# Editing a nanobody against the actinorhodin acyl carrier protein

The target was the acyl carrier protein of the actinorhodin polyketide synthase from *Streptomyces coelicolor*.

Target sequence: MATLLTTDDLRRALVECAGETDGTDLSGDFLDLRFEDIGYDSLALMETAARLESRYGVSIPDDVAGRVDTPRELLDLINGALAEAA

Starting nanobody, numbered sequentially along the chain: QVQLQESGGGLVQPGGSLRLSCAASGFPISERTMSWVRQAPGEGREWVSSIIAVSDSIYYADSVKGRFTIARDNVKNTLYLLMDSLKSDDTAVYYCARTKYHGTTDATSWGQGTQVTVSS

Co-folded model of the target and the binder:
């Protein structure tokens, strides 16, 4: 059984890659906020995806990762890849 | 052996409804991301919808949002696509697929497909 990312795992990765931006609070419900609205630009998103790929041993094509708009979509991508690898 | 077998396609008038089924064997569909992908005559494959393994998140292509509903029955190990308000543009062979991601036509397993024809 594959170990899957939790919401807290994703929160930590987001904080590590770009840090919290001015006034953005990731301690609450953040999964459906748009990355643009929480201060994550495309570079921060790609860095977060790359870090998760390395940490969990998955590979997400760049065109797939580039389509995500929310943390929930990113979480689903990583966990989908983990479930397939198991 | 992984096998996917679609059924439920047919001829329907515009505005009509169909329910597609995909019986899966060789793996529990609850543990995999499952997708519907369609291919119209002379066109490439188009991703339609996915249901994600763990989260049960559901994703739809913009062209079908509000009209199609994906579902799965983990007891019967069967994936469904409920299609309402069908249009001629929905005419295609519909494939059940096991995919790593939503929004992709890259699948690790494919069914044989079922024809849906929307014609007045």
């Amino acid at each position: 059984m594959a170990t899957l990312l939790t919401t807290d795992d994703l929160r930590r990765a987001l904080v590590e890659c770009a840090g919290e931006t001015d006034g953005t609070d990731l301690s609450g419900d953040f999964l459906d906020l748009r990355f643009e609205d929480i201060g994550y630009d495309s570079l921060a998103l790609m860095e977060t995806a790359a870090r998760l790929e390395s940490r969990y041993g998955v590979s997400i094509p760049d065109d797939v990762a580039g389509r995500v708009d929310t943390p929930r979509e990113l979480l689903d991508l990583i966990n989908g890849a983990l479930a397939e690898a198991a | 052996q992984v096998q996917l077998q679609e059924s439920g396609g047919g001829l329907v008038q515009p505005g009509g409804s169909l329910r597609l089924s995909c019986a899966a064997s060789g793996f529990p569909i609850s543990e995999r991301t499952m997708s519907w992908v369609r291919q119209a005559p002379g066109e490439g494959r188009e991703w339609v919808s996915s249901i994600i393994a763990v989260s049960d998140s559901i994703y739809y292509a913009d062209s079908v949002k509000g009209r199609f509903t994906i579902a799965r029955d983990n007891v019967k190990n069967t994936l469904y696509l409920l299609m309402d308000s069908l249009k001629s543009d929905d005419t295609a062979v519909y494939y059940c697929a096991r995919t790593k991601y939503h929004g992709t036509t890259d699948a690790t397993s494919w069914g044989q497909g079922t024809q849906v024809t929307v014609s007045s």

All structures and changes in binding were predicted computationally, and none was confirmed by measurement.

## CDR3 and its neighbouring loops

Round 1 made Y59A in CDR2 and H102I in CDR3. What they did to predicted binding was leave it as poor as before. Neither design settled convincingly on the target, so there were no reliable contacts to compare, and the starting nanobody remained the running best.

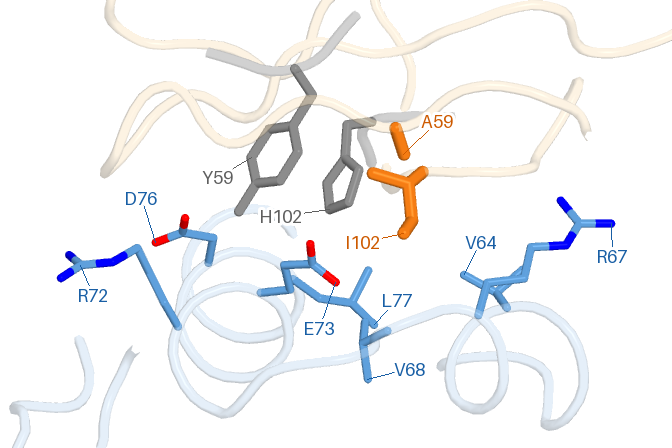
Y59A and H102I with target residues including Arg72, Asp76 and Leu77, showing old side chains in gray, new ones in orange and the target in blue. The close-ups each come from a single predicted structure, whose polar contacts are dashed; the text counts only contacts that most of the models share.

In round 2, when R32Y in CDR1 was applied with K100P and H102F in CDR3, contact with the target was expected to strengthen. A defined pose emerged, with the nanobody's Tyr32 and Pro100 against target Glu84, and its Phe102 across target Glu73, Asp76 and Leu77. Although this helical surface is acidic, the design improved while losing two positive charges. Perhaps the fit of the rings mattered more than charge, but no single edit could be credited. All three were carried forward.

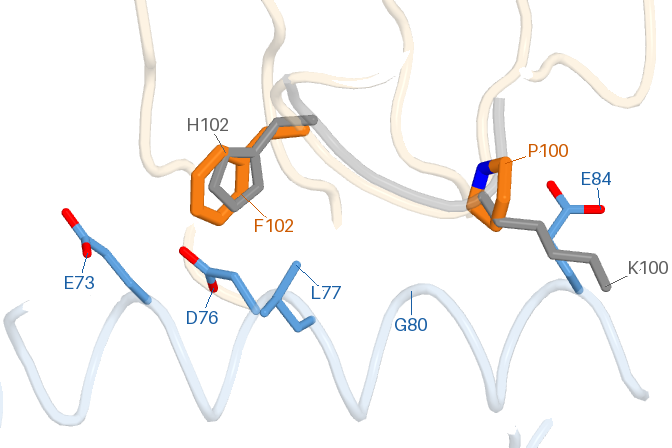
K100P and H102F with target Glu73, Asp76, Leu77, Gly80 and Glu84.

Round 3's variant, T33V in CDR1 with A53P in CDR2, was a stronger predicted binder than the running best. The contacts did not explain why. The nanobody's Val33 grazed target Gly80 just as threonine had, and position 53 had no consistent partner before or after. Proline may have helped by stiffening the loop. Both edits were kept.

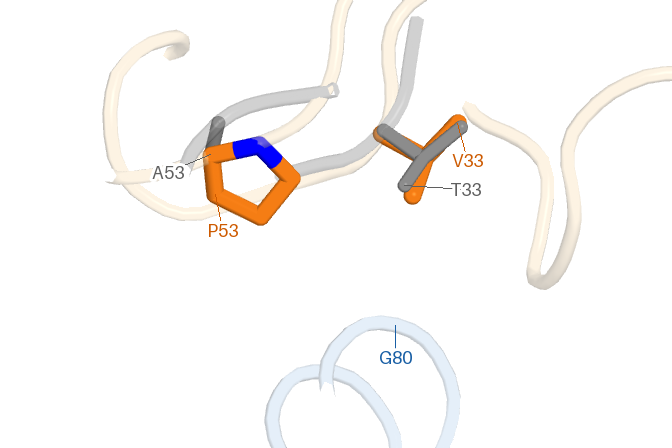
T33V and A53P with target Gly80.

Round 4 combined S55Y in CDR2 with P100L and F102L in CDR3. Their effect on modelled binding was to weaken it greatly. The nanobody's Ser55 had hydrogen-bonded to target Asp76, Pro100 had brushed target Gly80, Ala81 and Glu84, and Phe102 had covered target Glu73, Asp76 and Leu77. Afterwards no credible pose remained. Crowding at Asp76, a looser CDR3 or the loss of the aromatic face could each have contributed.

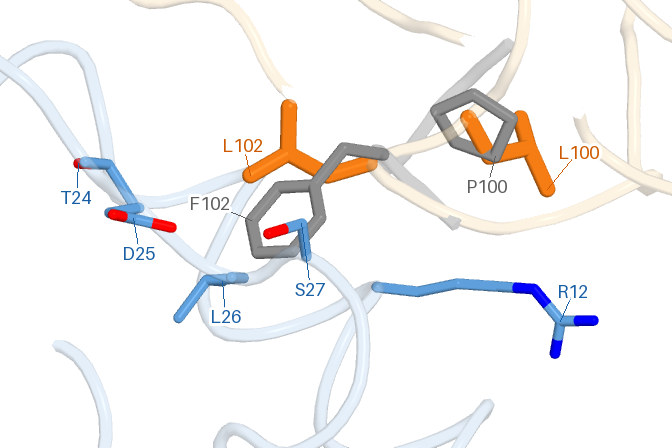
P100L and F102L, with the old binder laid onto the new pose and target Arg12 and Thr24 to Ser27 drawn.

In round 5, when Y32N in CDR1 and T108E in CDR3 were applied, binding was predicted to fall sharply. The nanobody's Tyr32 had rested against target Ala83 and Glu84, with its Thr108 just reaching the same glutamate, whereas the variant could not be placed reliably. Asparagine offers less packing surface, and a new carboxylate might repel Glu84, though the two effects were not separated.

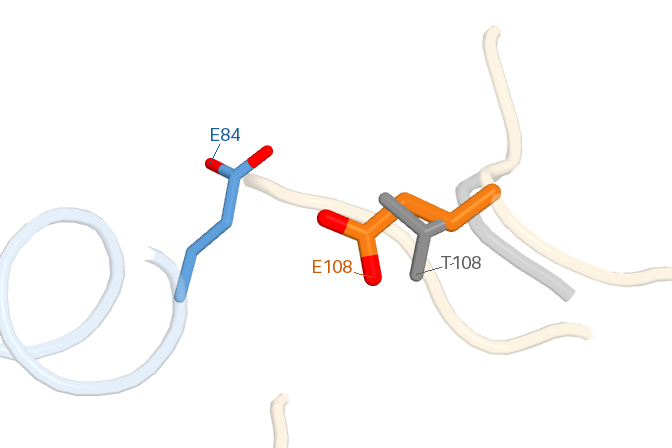
T108E with target Glu84.

Round 6's variant, I58T in CDR2 with F102Y in CDR3, was computed to be a weaker binder than the running best. Nanobody position 58 had no steady partner in either form, while Tyr102 kept target Asp76 and Leu77 but lost Glu73. Elsewhere, the nanobody's Glu31, Val33 and Arg98 gained packing against target Met1, Gly80 and Glu84, respectively. However, its Val54 left target Leu4, and two hydrogen bonds disappeared, from Ser55 to target Asp76 and from Tyr101 to the backbone of target Ser59. Those losses apparently outweighed the gains.

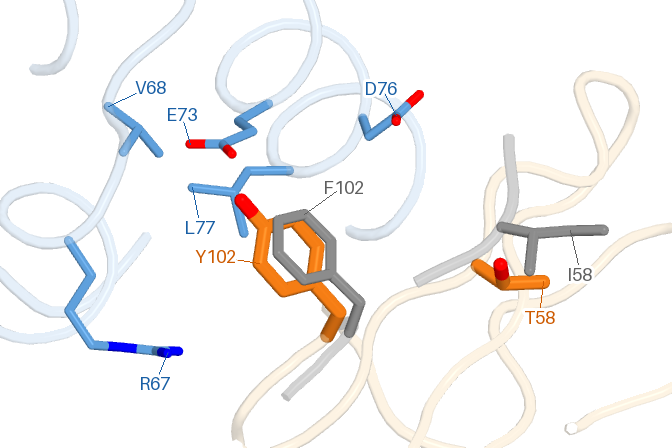
I58T and F102Y with target residues including Glu73, Asp76 and Leu77.

## CDR2 and the surface around target Asp76

Round 7 edited all three loops, with E31D, S55Y and T108D. What this did to predicted binding was weaken it severely. The nanobody's Glu31 had skimmed target Met1 and Ala83, Ser55 had bonded to target Asp76, and Thr108 had lain beside target Glu84. The variant had no dependable pose. A bulky residue at 55 and an acid at 108 were both suspects for a second time, but neither had been tested alone.

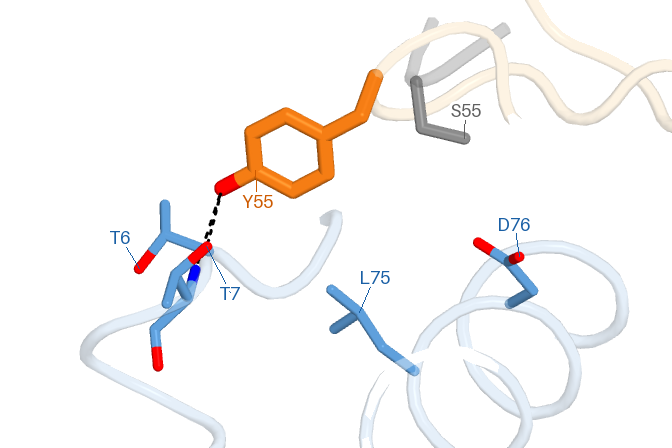
S55Y with target Thr6, Thr7, Leu75 and Asp76.

In round 8, when I52Y in CDR2 and Y101M in CDR3 were applied, the hold on the target was expected to tighten. The nanobody's Tyr52 lay against target Asp76, as isoleucine had. Its Tyr101 had bonded to the backbone of target Ser59 and touched Ile60, Pro61 and Leu77, whereas Met101 settled on target Val64. The nanobody's Tyr32 also lost target Glu84, and its Phe102 lost target Glu73 and Asp76.

The contacts alone therefore did not account for the gain. Tyrosine may be a better neighbour for an exposed aspartate, and flexible, nonpolar methionine may fit well against valine. Both edits joined the running best.

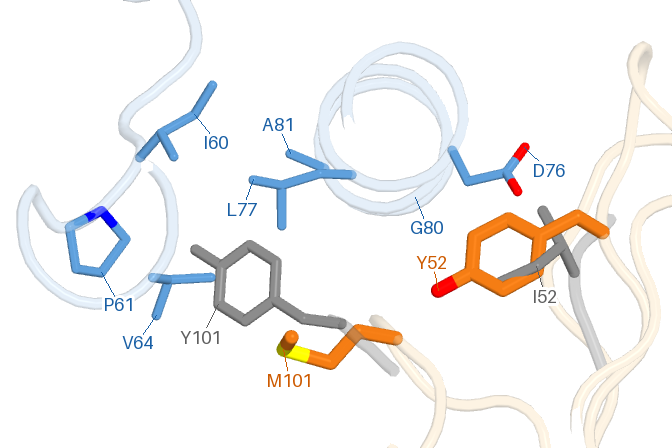
I52Y and Y101M with target residues including Ile60, Pro61, Val64 and Asp76.

Round 9's variant, E31I in CDR1 with Y52R in CDR2, was a far weaker predicted binder than the running best. The nanobody's Glu31 had only grazed target Met1, Leu4 and Ala83, while its Tyr52 had pressed on target Asp76. Arginine could in principle pair with that aspartate, but no convincing pose formed. This suggested that an opposite charge was no substitute for packing, although E31I might have shared the blame.

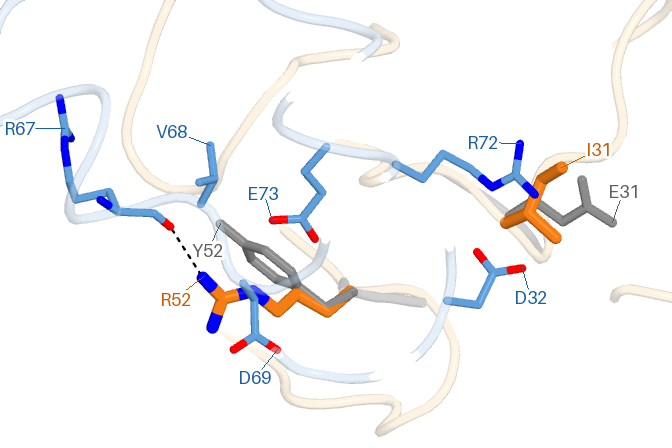
E31I and Y52R, with the old binder laid onto the new pose and target residues including Asp32, Asp69 and Glu73.

## The rim near the target's termini

Round 10 paired E31N in CDR1 with T108S in CDR3. Their effect was to leave computed binding about as it was. The nanobody's Asn31 made the same glancing contacts as glutamate with target Met1, Leu4 and Ala83. Its Ser108 kept the hydrogen bond to target Glu84 but lost threonine's packing there. Neither the charge at 31 nor the methyl group at 108 seemed essential, and the running best stood.

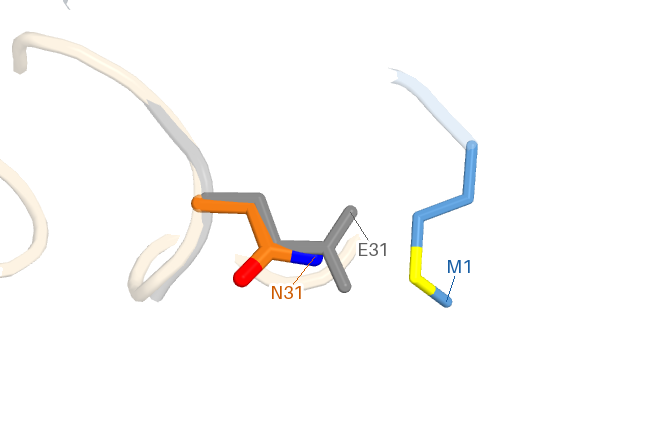
E31N with target Met1.

In round 11, when Y52I, P53A and V54R were applied to CDR2, binding was predicted to weaken greatly. The nanobody's Tyr52 had met target Asp76, and its Pro53 and Val54 had both nestled against target Leu4. The variant lacked a trustworthy pose. A charged arginine would plausibly suit that leucine poorly, but the other two edits undid changes from earlier gains, so the cause remained ambiguous.

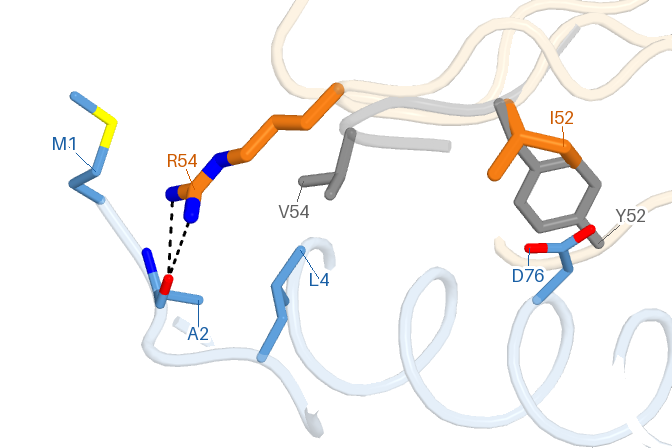
Y52I and V54R, with the old binder laid onto the new pose and target Met1, Ala2, Leu4 and Asp76 drawn.

Round 12's variant, Y32H in CDR1 with T108K in CDR3, was little different from the running best in predicted binding. The nanobody's His32 retained tyrosine's contact with target Ala83 and added a hydrogen bond to Glu84. Where Thr108 had both bonded to and leaned on that glutamate, Lys108 bonded to its backbone without forming a salt bridge. The nanobody's Tyr59 also stopped packing against target Asp76. The changes appeared to cancel, and neither edit was kept.

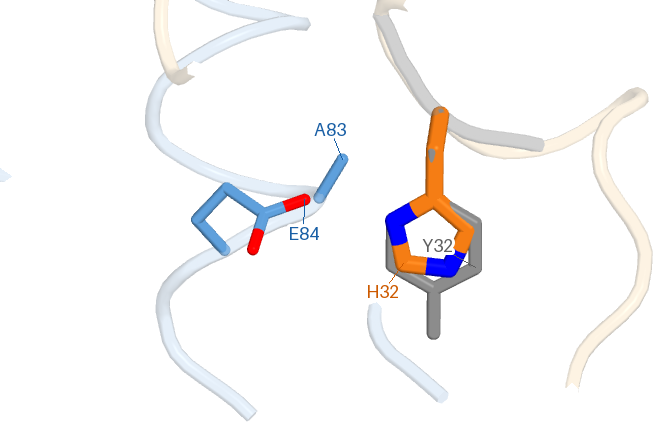
Y32H with target Ala83 and Glu84.

Round 13 combined Y32H with V54M in CDR2. What these did to modelled binding was weaken it drastically. The nanobody's His32 now only brushed target Ala83. Its Met54 still reached target Leu4, but Pro53 lost that leucine, and Ser57 lost its hydrogen bond and packing with target Arg72. New hydrogen bonds from the nanobody's Tyr52 and Pro100 to the target backbone at Asp76 and Ala81 did not compensate, nor did Pro100 meeting target Glu84. Since Y32H had been tolerated alongside T108K, the likelier explanation was that the longer methionine displaced CDR2.

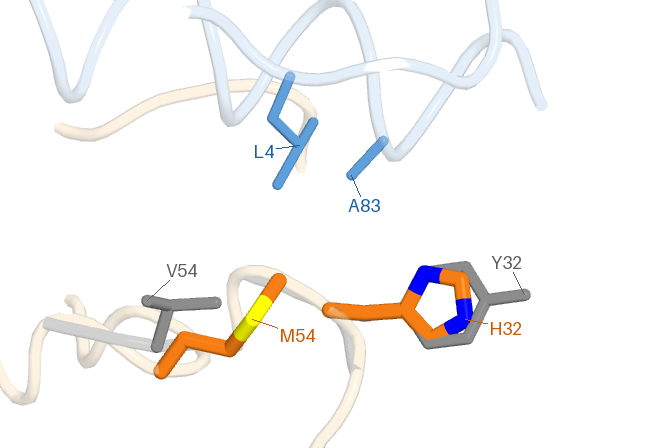
Y32H and V54M, with the old binder laid onto the new pose and target Leu4 and Ala83 drawn.

## The helical face from target Val64 to Gly80

In round 14, when V33I in CDR1 and M101Y in CDR3 were applied, contact with the target was expected to weaken. The nanobody's Ile33 skimmed target Gly80 as valine had, but Tyr101 lost methionine's contact with target Val64 and found no steady replacement. The pose shifted, bringing the nanobody's Tyr32 from target Ala83 into a hydrogen bond with the backbone of Met1. Its Val54 and Pro100 picked up target Thr6 and Glu84, while Tyr59 lost its packing on target Asp76 and Arg98 its salt bridge to target Glu84. This supported methionine at 101, without excluding an effect of V33I.

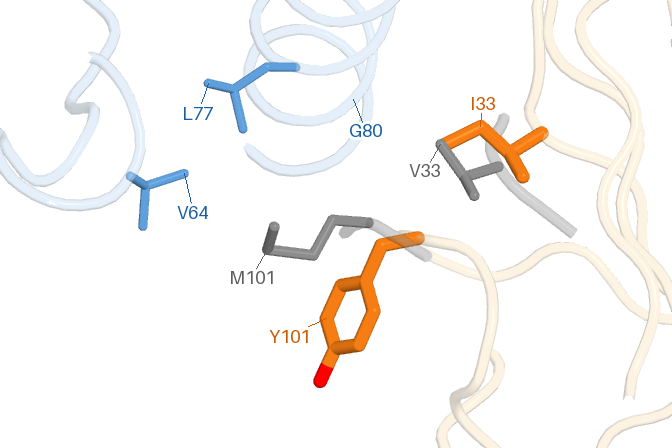
V33I and M101Y with target Val64, Leu77 and Gly80.

Round 15's variant, Y52R with S57Y in CDR2, was a much weaker predicted binder than the running best. The nanobody's Ser57 had hydrogen-bonded to both target Arg72 and Asp76, with its Tyr52 against the same aspartate. As with the earlier variant carrying Arg52, no reliable pose survived. Tyrosine at 57 may have added to the damage, since its hydroxyl sits much farther from the backbone than serine's.

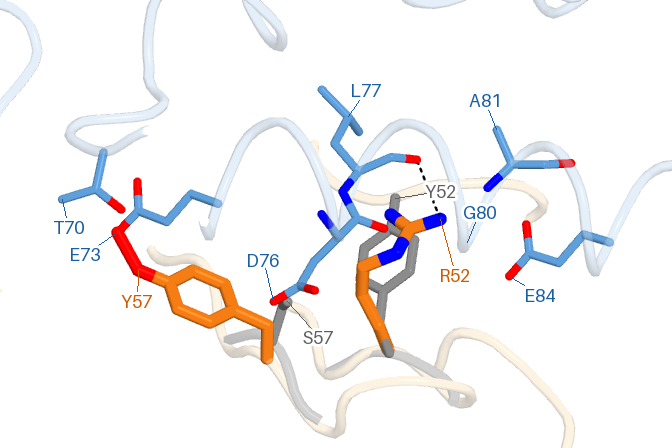
Y52R and S57Y, with the old binder laid onto the new pose and target residues including Glu73, Asp76 and Leu77.

## The whole interface

The best design overall came from round 8 and carried R32Y, T33V, I52Y, A53P, K100P, Y101M and H102F. It was predicted to bind far better than the starting nanobody, with moderate confidence in the modelled interface.

Final sequence: QVQLQESGGGLVQPGGSLRLSCAASGFPISEYVMSWVRQAPGEGREWVSSIYPVSDSIYYADSVKGRFTIARDNVKNTLYLLMDSLKSDDTAVYYCARTPMFGTTDATSWGQGTQVTVSS

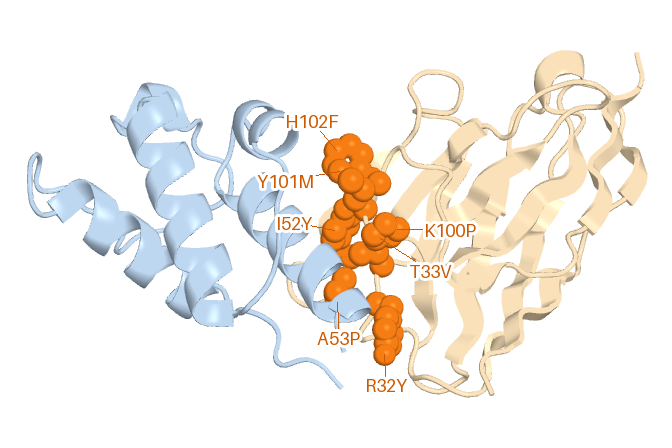
The final complex, with the target in pale blue, the nanobody in pale orange and side chains that differ from the start as orange spheres.

The predictions favored a binder that gripped the target's C-terminal helix at two acidic residues. Target Asp76 took packing from the nanobody's Tyr52 and Tyr59, and hydrogen bonds from its Ser55, Ser57 and Tyr59, with Ser57 also holding target Arg72. Target Glu84 took a salt bridge from the nanobody's Arg98 and a hydrogen bond from Thr108, where serine also appeared adequate. Nonpolar contacts completed the site: the nanobody's compact Pro53 and Val54 on target Leu4, its flexible Met101 on target Val64, and an aromatic ring at 32 on target Ala83.

The predictions disfavored designs with bulky replacements for the serines at 55 and 57, arginine at 52, long side chains at 54 or an acid at 108. Each was tested only alongside other edits, so these remained inferences. Overall, the models favored well-placed hydroxyl groups and close packing over added positive charge, despite the target's acidity.